Researcher: The target is the bacterial iron-binding protein IscA: MQGTTLPVQITERAVARIKQLLARRGKPDAYLRIGVRAGGCSGLEYVMQPEDAPRPNDLQFEHEGLRILIDPKSARILQGTTIDYTGELIGSGFRFHNPNAKRQCGCGTSFSL

The starting nanobody is: QVQLVESGGGLVQAGGSLRLSCAASGRTSSLQAMGWFRQAQGKEREFVATIILALGTTYYTNSVKGRFTISRDDATNTVYLQMNSLKPEDTAIYYCAASLIIRSKRPYEEKYYDYWGQGTQVTVSS

Computed backbone of the complex, before any changes:
């Protein structure tokens, strides 16, 4: 077996922080959307946000107690991306690193809600 | 609400090949992965291979790597298991299985598959 079926690697501290944030919103069982959309200086922005239900064609993963939704295009783009929580004072404190990306913009994340 | 039907089993001599097929029907749009398990006489059912339908990513148990190939027909919900270089120890009932969610760390455990076929016998003679 290869190690994990999840296209991204989410660090233990990132998982813990995500669970904490979902609990604070009163939504400990919400789905977590991980994806990519057009935008930012590199042409792509990372998306990470709670959602109530899957969209059509979402890939659905269970990882460390999190229910994760990723659309297939985002899964291919994000393959090998590491998601960490660094606690930085600016932005959300999460850091994304895609080893296949040519450039990163700003704080290493491109969130747009 | 999903039905899985296997075909392609049979008797083959050691070193030979077989191709198993699994056709899914019903509410197939909810399926996330399809794969194969096998059960030899007197043994527990074991994982063989799985494919993540939307991505085409494949996973294999170690004993079949390099000999078996799982694939899907992009136009249908049919999954294939090409079995080459067959050995007598590959003799088993082969079951198709499908899941509604992908388990990141334990995709090989049968309890995480939601739908099962009736099985097709593969017998490899020496």
């Amino acid at each position: 077996m290869q190690g994990t079926t999840l296209p991204v690697q989410i660090t233990e501290r990132a998982v813990a922080r995500i669970k904490q944030l979902l609990a604070r919103r009163g939504k400990p069982d919400a789905y977590l959307r991980i994806g990519v959309r057009a935008g930012g200086c590199s042409g792509l922005e990372y998306v990470m946000q709670p959602e109530d239900a899957p969209r059509p064609n979402d890939l659905q993963f269970e990882h460390e107690g999190l229910r994760i939704l990723i659309d297939p295009k985002s899964a291919r783009i994000l393959q090998g991306t590491t998601i960490d929580y660094t606690g930085e004072l600016i932005g959300s404190g999460f850091r994304f690193h895609n080893p296949n990306a040519k450039r990163q913009c700003g704080c290493g994340t491109s969130f747009s809600l | 609400q999903v039905q899985l039907v296997e075909s392609g089993g049979g008797l083959v001599q050691a070193g030979g090949s077989l191709r198993l097929s699994c056709a899914a029907s019903g509410r197939t749009s909810s399926l996330q992965a399809m794969g194969w398990f096998r059960q030899a006489q007197g043994k527990e059912r074991e994982f063989v291979a799985t494919i993540i339908l939307a991505l085409g990513t494949t996973y294999y148990t170690n004993s079949v790597k390099g000999r078996f190939t799982i694939s899907r027909d992009d136009a249908t919900n049919t999954v294939y298991l090409q079995m080459n270089s067959l050995k007598p120890e590959d003799t088993a009932i082969y079951y198709c299985a499908a899941s509604l969610i992908i388990r990141s760390k334990r995709p090989y455990e049968e309890k995480y598959y939601d739908y099962w076929g009736q099985g097709t016998q593969v017998t490899v003679s020496s």

Modeller: The structures are computed, not measured, so every effect on binding is a prediction.

Researcher: Numbering each chain sequentially, does the nanobody mutant I52→V + L55→T + S104→R tighten or loosen binding?

Modeller: The prediction is much looser, with no reliable pose. In the binder's CDR2, I52 only grazes the target, while L55 rests against target L59, A75 and R76. In CDR3, S104 hydrogen-bonds to target T4, T5, E62 and H63. Arginine may crowd that spot, and threonine offers less hydrophobic surface than leucine, but their effects cannot be separated.

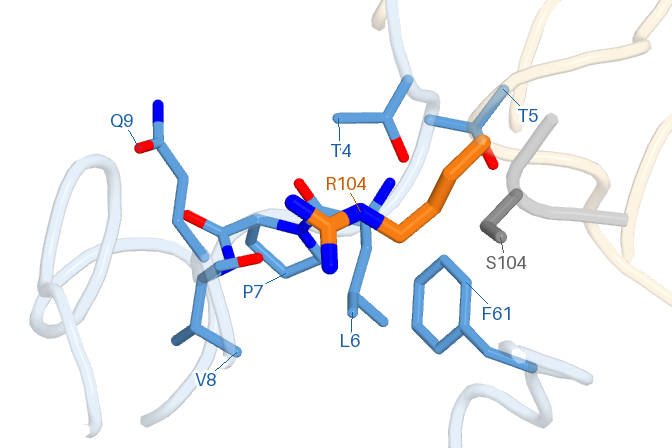
S104→R, overlaid on the earlier pose near target T4, T5 and F61, with the old side chain gray, the new one orange and target residues blue. The close-ups each come from a single predicted structure, whose polar contacts are dashed; a bond that most other predictions lack is treated as absent in the text.

Researcher: How does Q32→Y + I102→F affect recognition?

Modeller: Predicted recognition suffers badly, and no dependable pose emerges. Q32 in CDR1 hydrogen-bonds to the backbone of target D58 and Q60. I102 in CDR3 packs against target T5 and F61 and pairs backbones with Q60 and E62, like a neighbouring strand. Aromatic rings may be too bulky for such close contact.

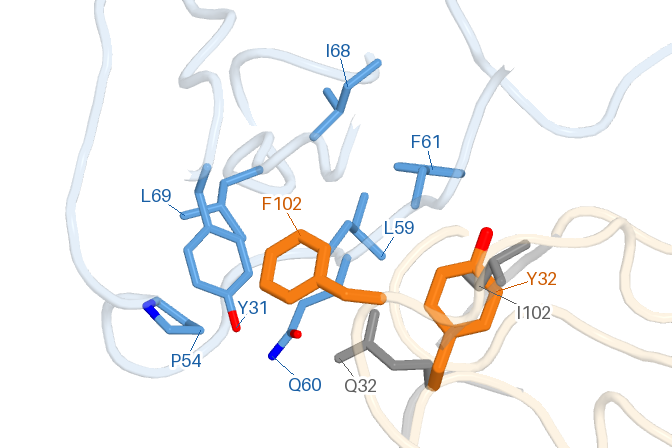
Q32→Y + I102→F, overlaid on the earlier pose near target L59, Q60 and F61.

Researcher: Does Q32→L + Y59→N compromise binding relative to the best design so far?

Modeller: Yes, severely in the prediction, which leaves the pose uncertain. Leucine cannot make the glutamine's side-chain hydrogen bonds, and asparagine removes the CDR2 ring that lies against target T5. Either loss could matter.

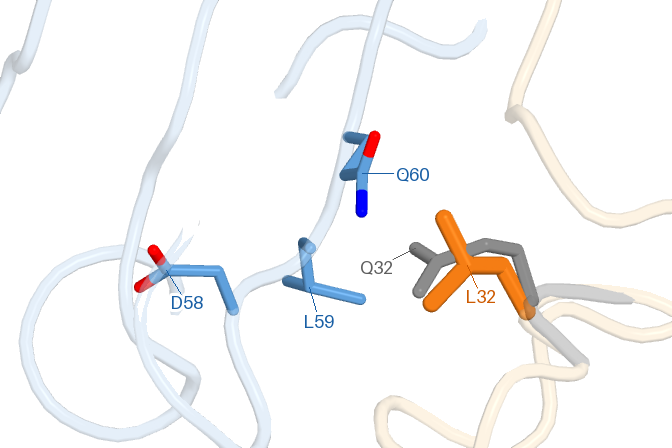
Q32→L, overlaid on the earlier pose beside target D58, L59 and Q60.

Researcher: With K105→N + P107→D, is binding tightened or loosened?

Modeller: Greatly loosened, by the look of the model, which finds no convincing placement. In CDR3, K105 forms a salt bridge with target E64, and P107 touches target M1 and T5. The mutant removes the bridging charge and puts an acid at a packing position, both plausible costs.

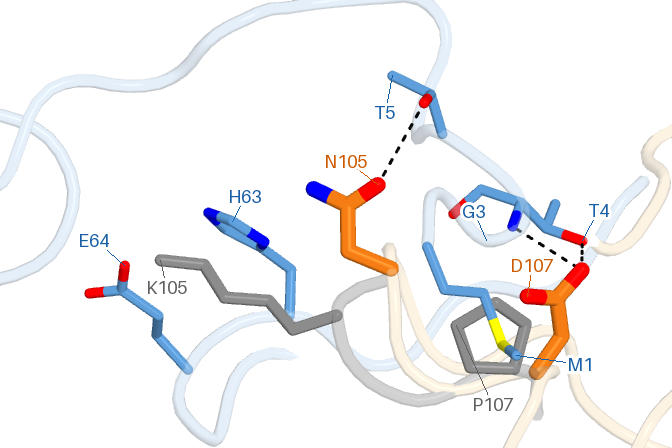
K105→N + P107→D near target M1, T5 and E64.

Researcher: What does Y59→H + R103→S + S104→T do to recognition?

Modeller: Predicted recognition looks essentially the same, so the starting design stays. H59 packs against target T4 instead of T5. S103 trades arginine's salt bridge with target E62 for a hydrogen bond. T104 keeps bonds to target E62 and H63, loses those to T4 and T5, and adds packing against L6 and F61. Binder Y112 also reaches E62, while CDR2 loses contacts with the target helix at A75 and R76. Gains and losses may cancel.

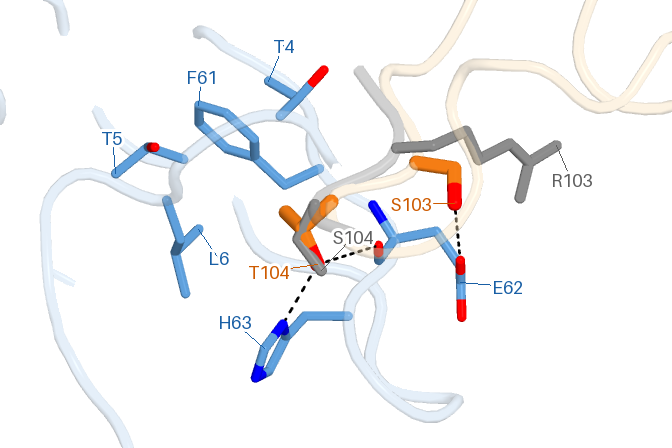
S104→T + R103→S near target L6, F61, E62 and H63.

Researcher: Does I102→V + S104→T compromise binding?

Modeller: Yes, it is predicted to be far worse, with no trustworthy pose. Valine is a carbon shorter and may pack less well against target T5 and F61. Since T104 is tolerated in the previous mutant, suspicion falls on V102, although the accompanying edits differ.

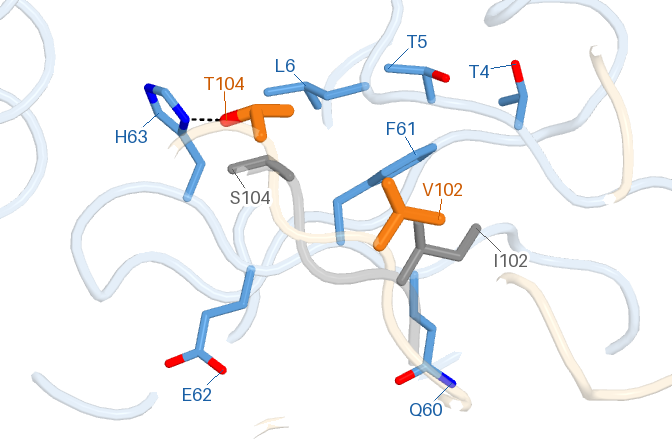
S104→T + I102→V near target T5, F61 and H63.

Researcher: Does Y108→G + E110→S tighten or loosen binding?

Modeller: It tightens it in the model, and both edits carry forward. Within CDR3, position 108 only brushes target M1 before and after, and 110 has no lasting contact either way. The contacts don't explain the gain.

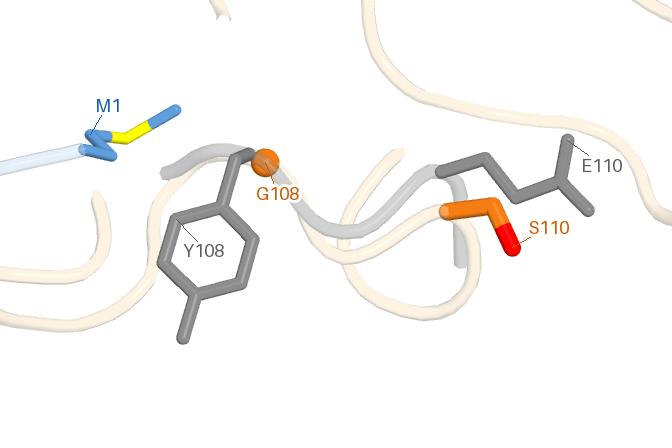
Y108→G + E110→S, with target M1.

Researcher: How is recognition affected by L55→Y + L100→F?

Modeller: It is expected to suffer greatly, with no credible pose. In the best design so far, L55 leans on target L59, and L100 in CDR3 just skims target Q60. The larger rings may not fit, or may reshape their loops.

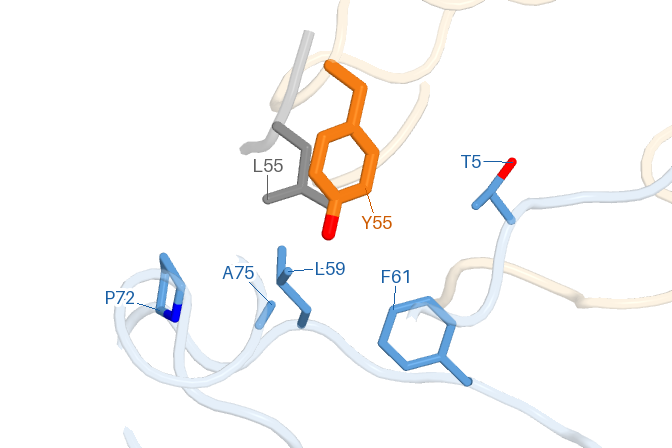
L55→Y near target L59, P72 and A75.

Researcher: Is binding compromised by I101→L + I102→V?

Modeller: Yes, heavily, says the prediction, and the pose is unresolved. I101 in CDR3 lies along target Q60, F61 and E62, beside the backbone pairing made by I102. Both replacements remain hydrophobic, which suggests that exact shape matters along this strand.

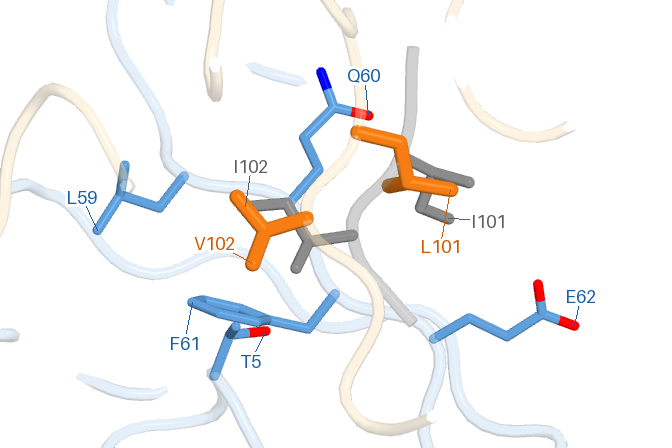
I102→V + I101→L along target Q60, F61 and E62.

Researcher: With R103→D + S104→D, is binding tighter or looser?

Modeller: Far looser as modelled, without a reliable pose. The binder swaps its salt bridge to target E62, and its small hydroxyl beside target H63, for negative charges. Repulsion from target E62 and E64 is a likely contributor.

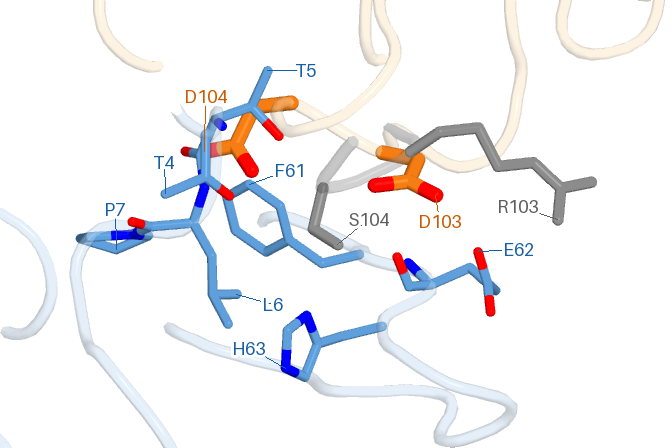
S104→D + R103→D, overlaid on the earlier pose near target T5, E62 and H63.

Researcher: What is the effect of A33→S + S99→A + R106→E on recognition?

Modeller: Predicted recognition improves greatly, and all three edits are kept. Neither position 33 in CDR1 nor 99 and 106 in CDR3 touch the target consistently, before or after, and binder I101 even loses its packing against target Q60. The loops may be better supported, but the contacts offer no explanation.

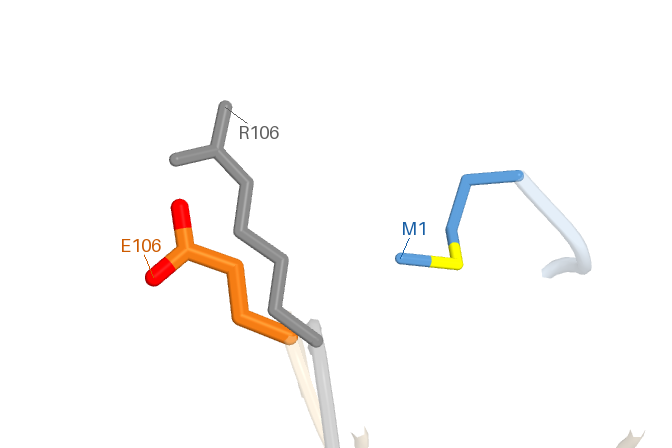
R106→E, with target M1.

Researcher: Does A54→G + Y59→N compromise binding relative to the best design so far?

Modeller: Yes, predicted binding is weaker, though a pose survives. A54 in CDR2 packs against target L59, and its backbone hydrogen-bonds to target R76; glycine only grazes them. N59 likewise keeps little of the tyrosine's contact with target T5. Binder I101 regains target Q60, apparently too little to compensate.

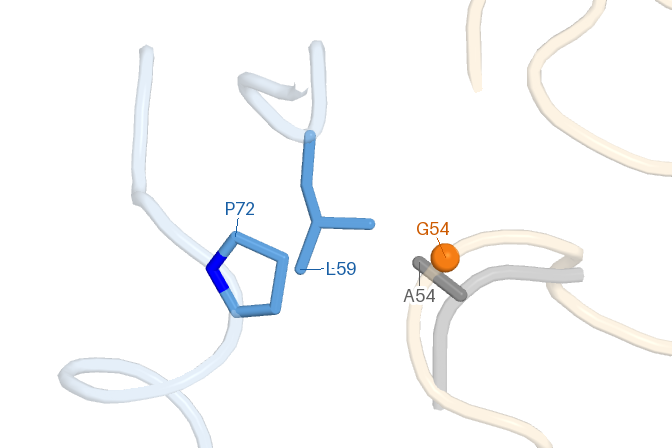
A54→G beside target L59 and P72.

Researcher: Is binding tightened or loosened by I102→L + S104→T?

Modeller: Sharply loosened in the prediction, with no clear placement. Leucine matches isoleucine's size but branches farther from the backbone, which may suit the pairing with target Q60 and E62 less well. T104, changing the hydrogen-bonding residue beside target H63, could contribute too.

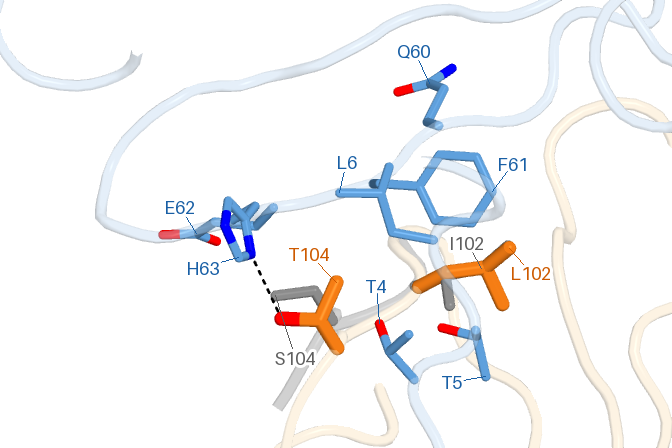
S104→T + I102→L near target Q60, F61, E62 and H63.

Researcher: How does recognition respond to K105→R + P107→W?

Modeller: It improves in the model, and both edits are retained. Arginine preserves the salt bridge with target E64. Where the proline now touches only target T5, tryptophan spreads across M1, Q2 and T5, and binder I52 also settles against T5. Broader coverage of the target's N-terminal tail may explain the gain, though neither edit appears alone.

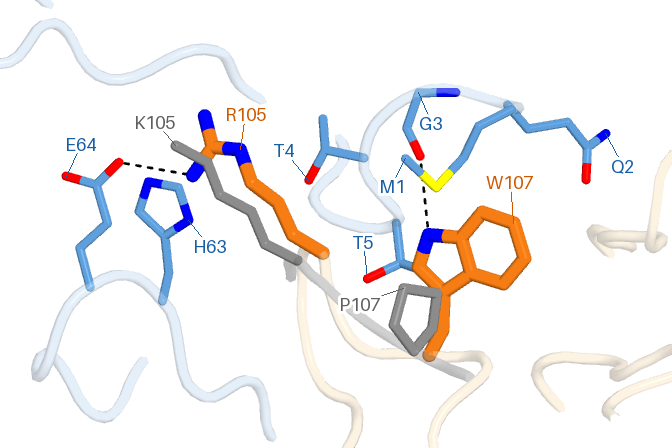
P107→W + K105→R near target M1, Q2, T5 and E64.

Researcher: Does I102→V + S104→N compromise binding?

Modeller: Yes, computed binding is far poorer, and the pose is uncertain. Valine again trims the side chain against target T5 and F61, while asparagine may be too long to reproduce serine's hydrogen bonding between the target's tail and H63.

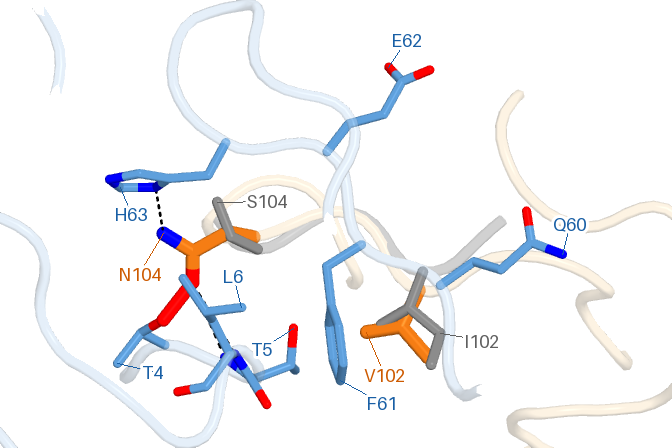
S104→N + I102→V near target T4, T5, F61 and H63.

Researcher: With L55→W + S104→D + R105→H, is binding tightened or loosened?

Modeller: Much loosened, the prediction suggests, with no dependable pose. L55 now nestles against target L59, P72, A75 and R76, where tryptophan may be too large. D104 brings an acid near target E62, and histidine, mostly uncharged, is a poor salt-bridge partner for target E64. Any of these could be responsible.

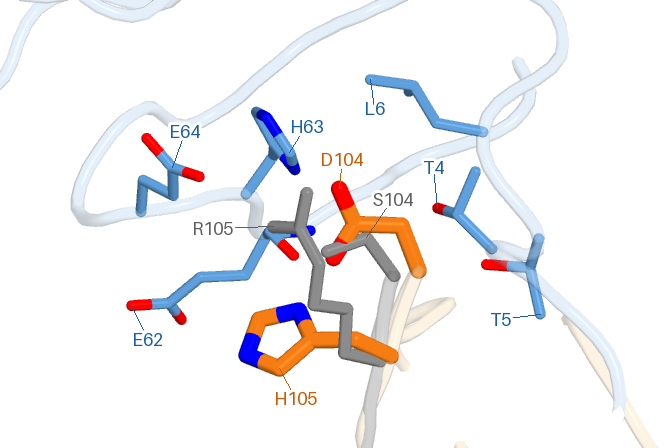
S104→D + R105→H, overlaid on the earlier pose near target E62, H63 and E64.

Researcher: What does I101→N + I102→Y + S104→N mean for recognition?

Modeller: Predicted recognition suffers severely, and no convincing pose remains. N101 puts a polar group where isoleucine packs against target F61 and E62, while Y102 and N104 enlarge residues that pair with the target's backbone. Together they probably disturb CDR3's fit.

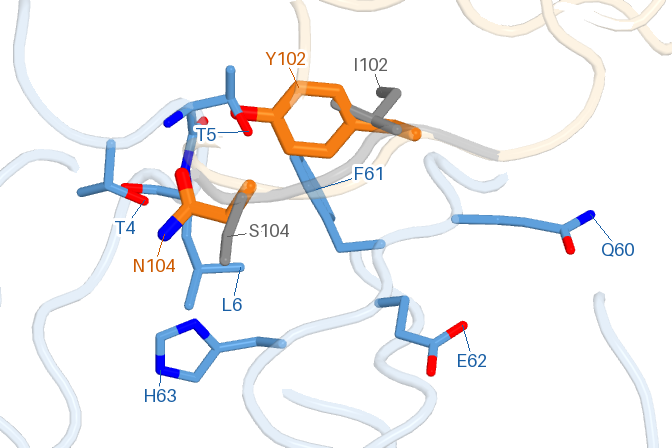
S104→N + I102→Y, overlaid on the earlier pose near target T5, F61 and H63.

Researcher: Which design is best overall?

Modeller: The one carrying A33→S + S99→A + K105→R + R106→E + P107→W + Y108→G + E110→S. It is predicted to bind far better than the start, with a confidently modelled interface: QVQLVESGGGLVQAGGSLRLSCAASGRTSSLQSMGWFRQAQGKEREFVATIILALGTTYYTNSVKGRFTISRDDATNTVYLQMNSLKPEDTAIYYCAAALIIRSREWGESKYYDYWGQGTQVTVSS

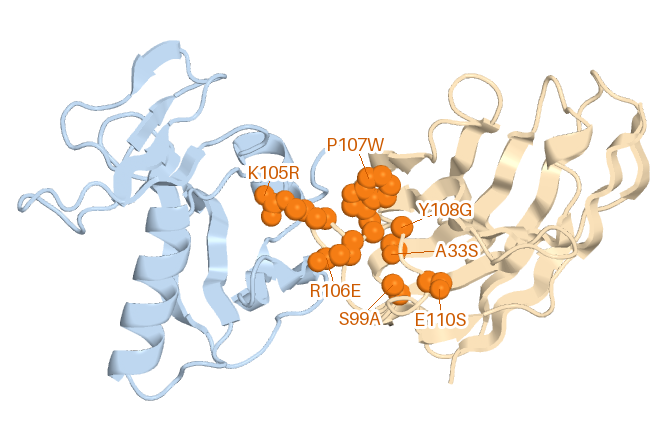
The final complex, with the target pale blue, the binder pale orange and side chains that differ from the start as orange spheres.

Researcher: What does this target want from a binder?

Modeller: The predictions favor a CDR3 that pairs with the target's Q60–H63 strand and also holds its N-terminal tail. That means keeping isoleucine at binder positions 101 and 102, and a small hydroxyl residue at 104: serine, or threonine in one combination. They favor a positive charge at 105 for target E64, and accommodate a broad aromatic at 107 over target M1, Q2 and T5. Binder R103 pairs with target E62, though serine can serve alongside other edits.

Around that core, they favor keeping binder Q32 for backbone hydrogen bonds, A54 and L55 against target L59 and the helix, and a ring at binder 59 against the tail. Positions with little or no target contact are also worth varying, since the largest predicted gain arises there.

Because the edits come in groups, the warnings are inferences: avoid replacing binder Q32, L55 or I102, putting acids at 103 and 104 or anything much larger than serine at 104, and removing the charge at 105.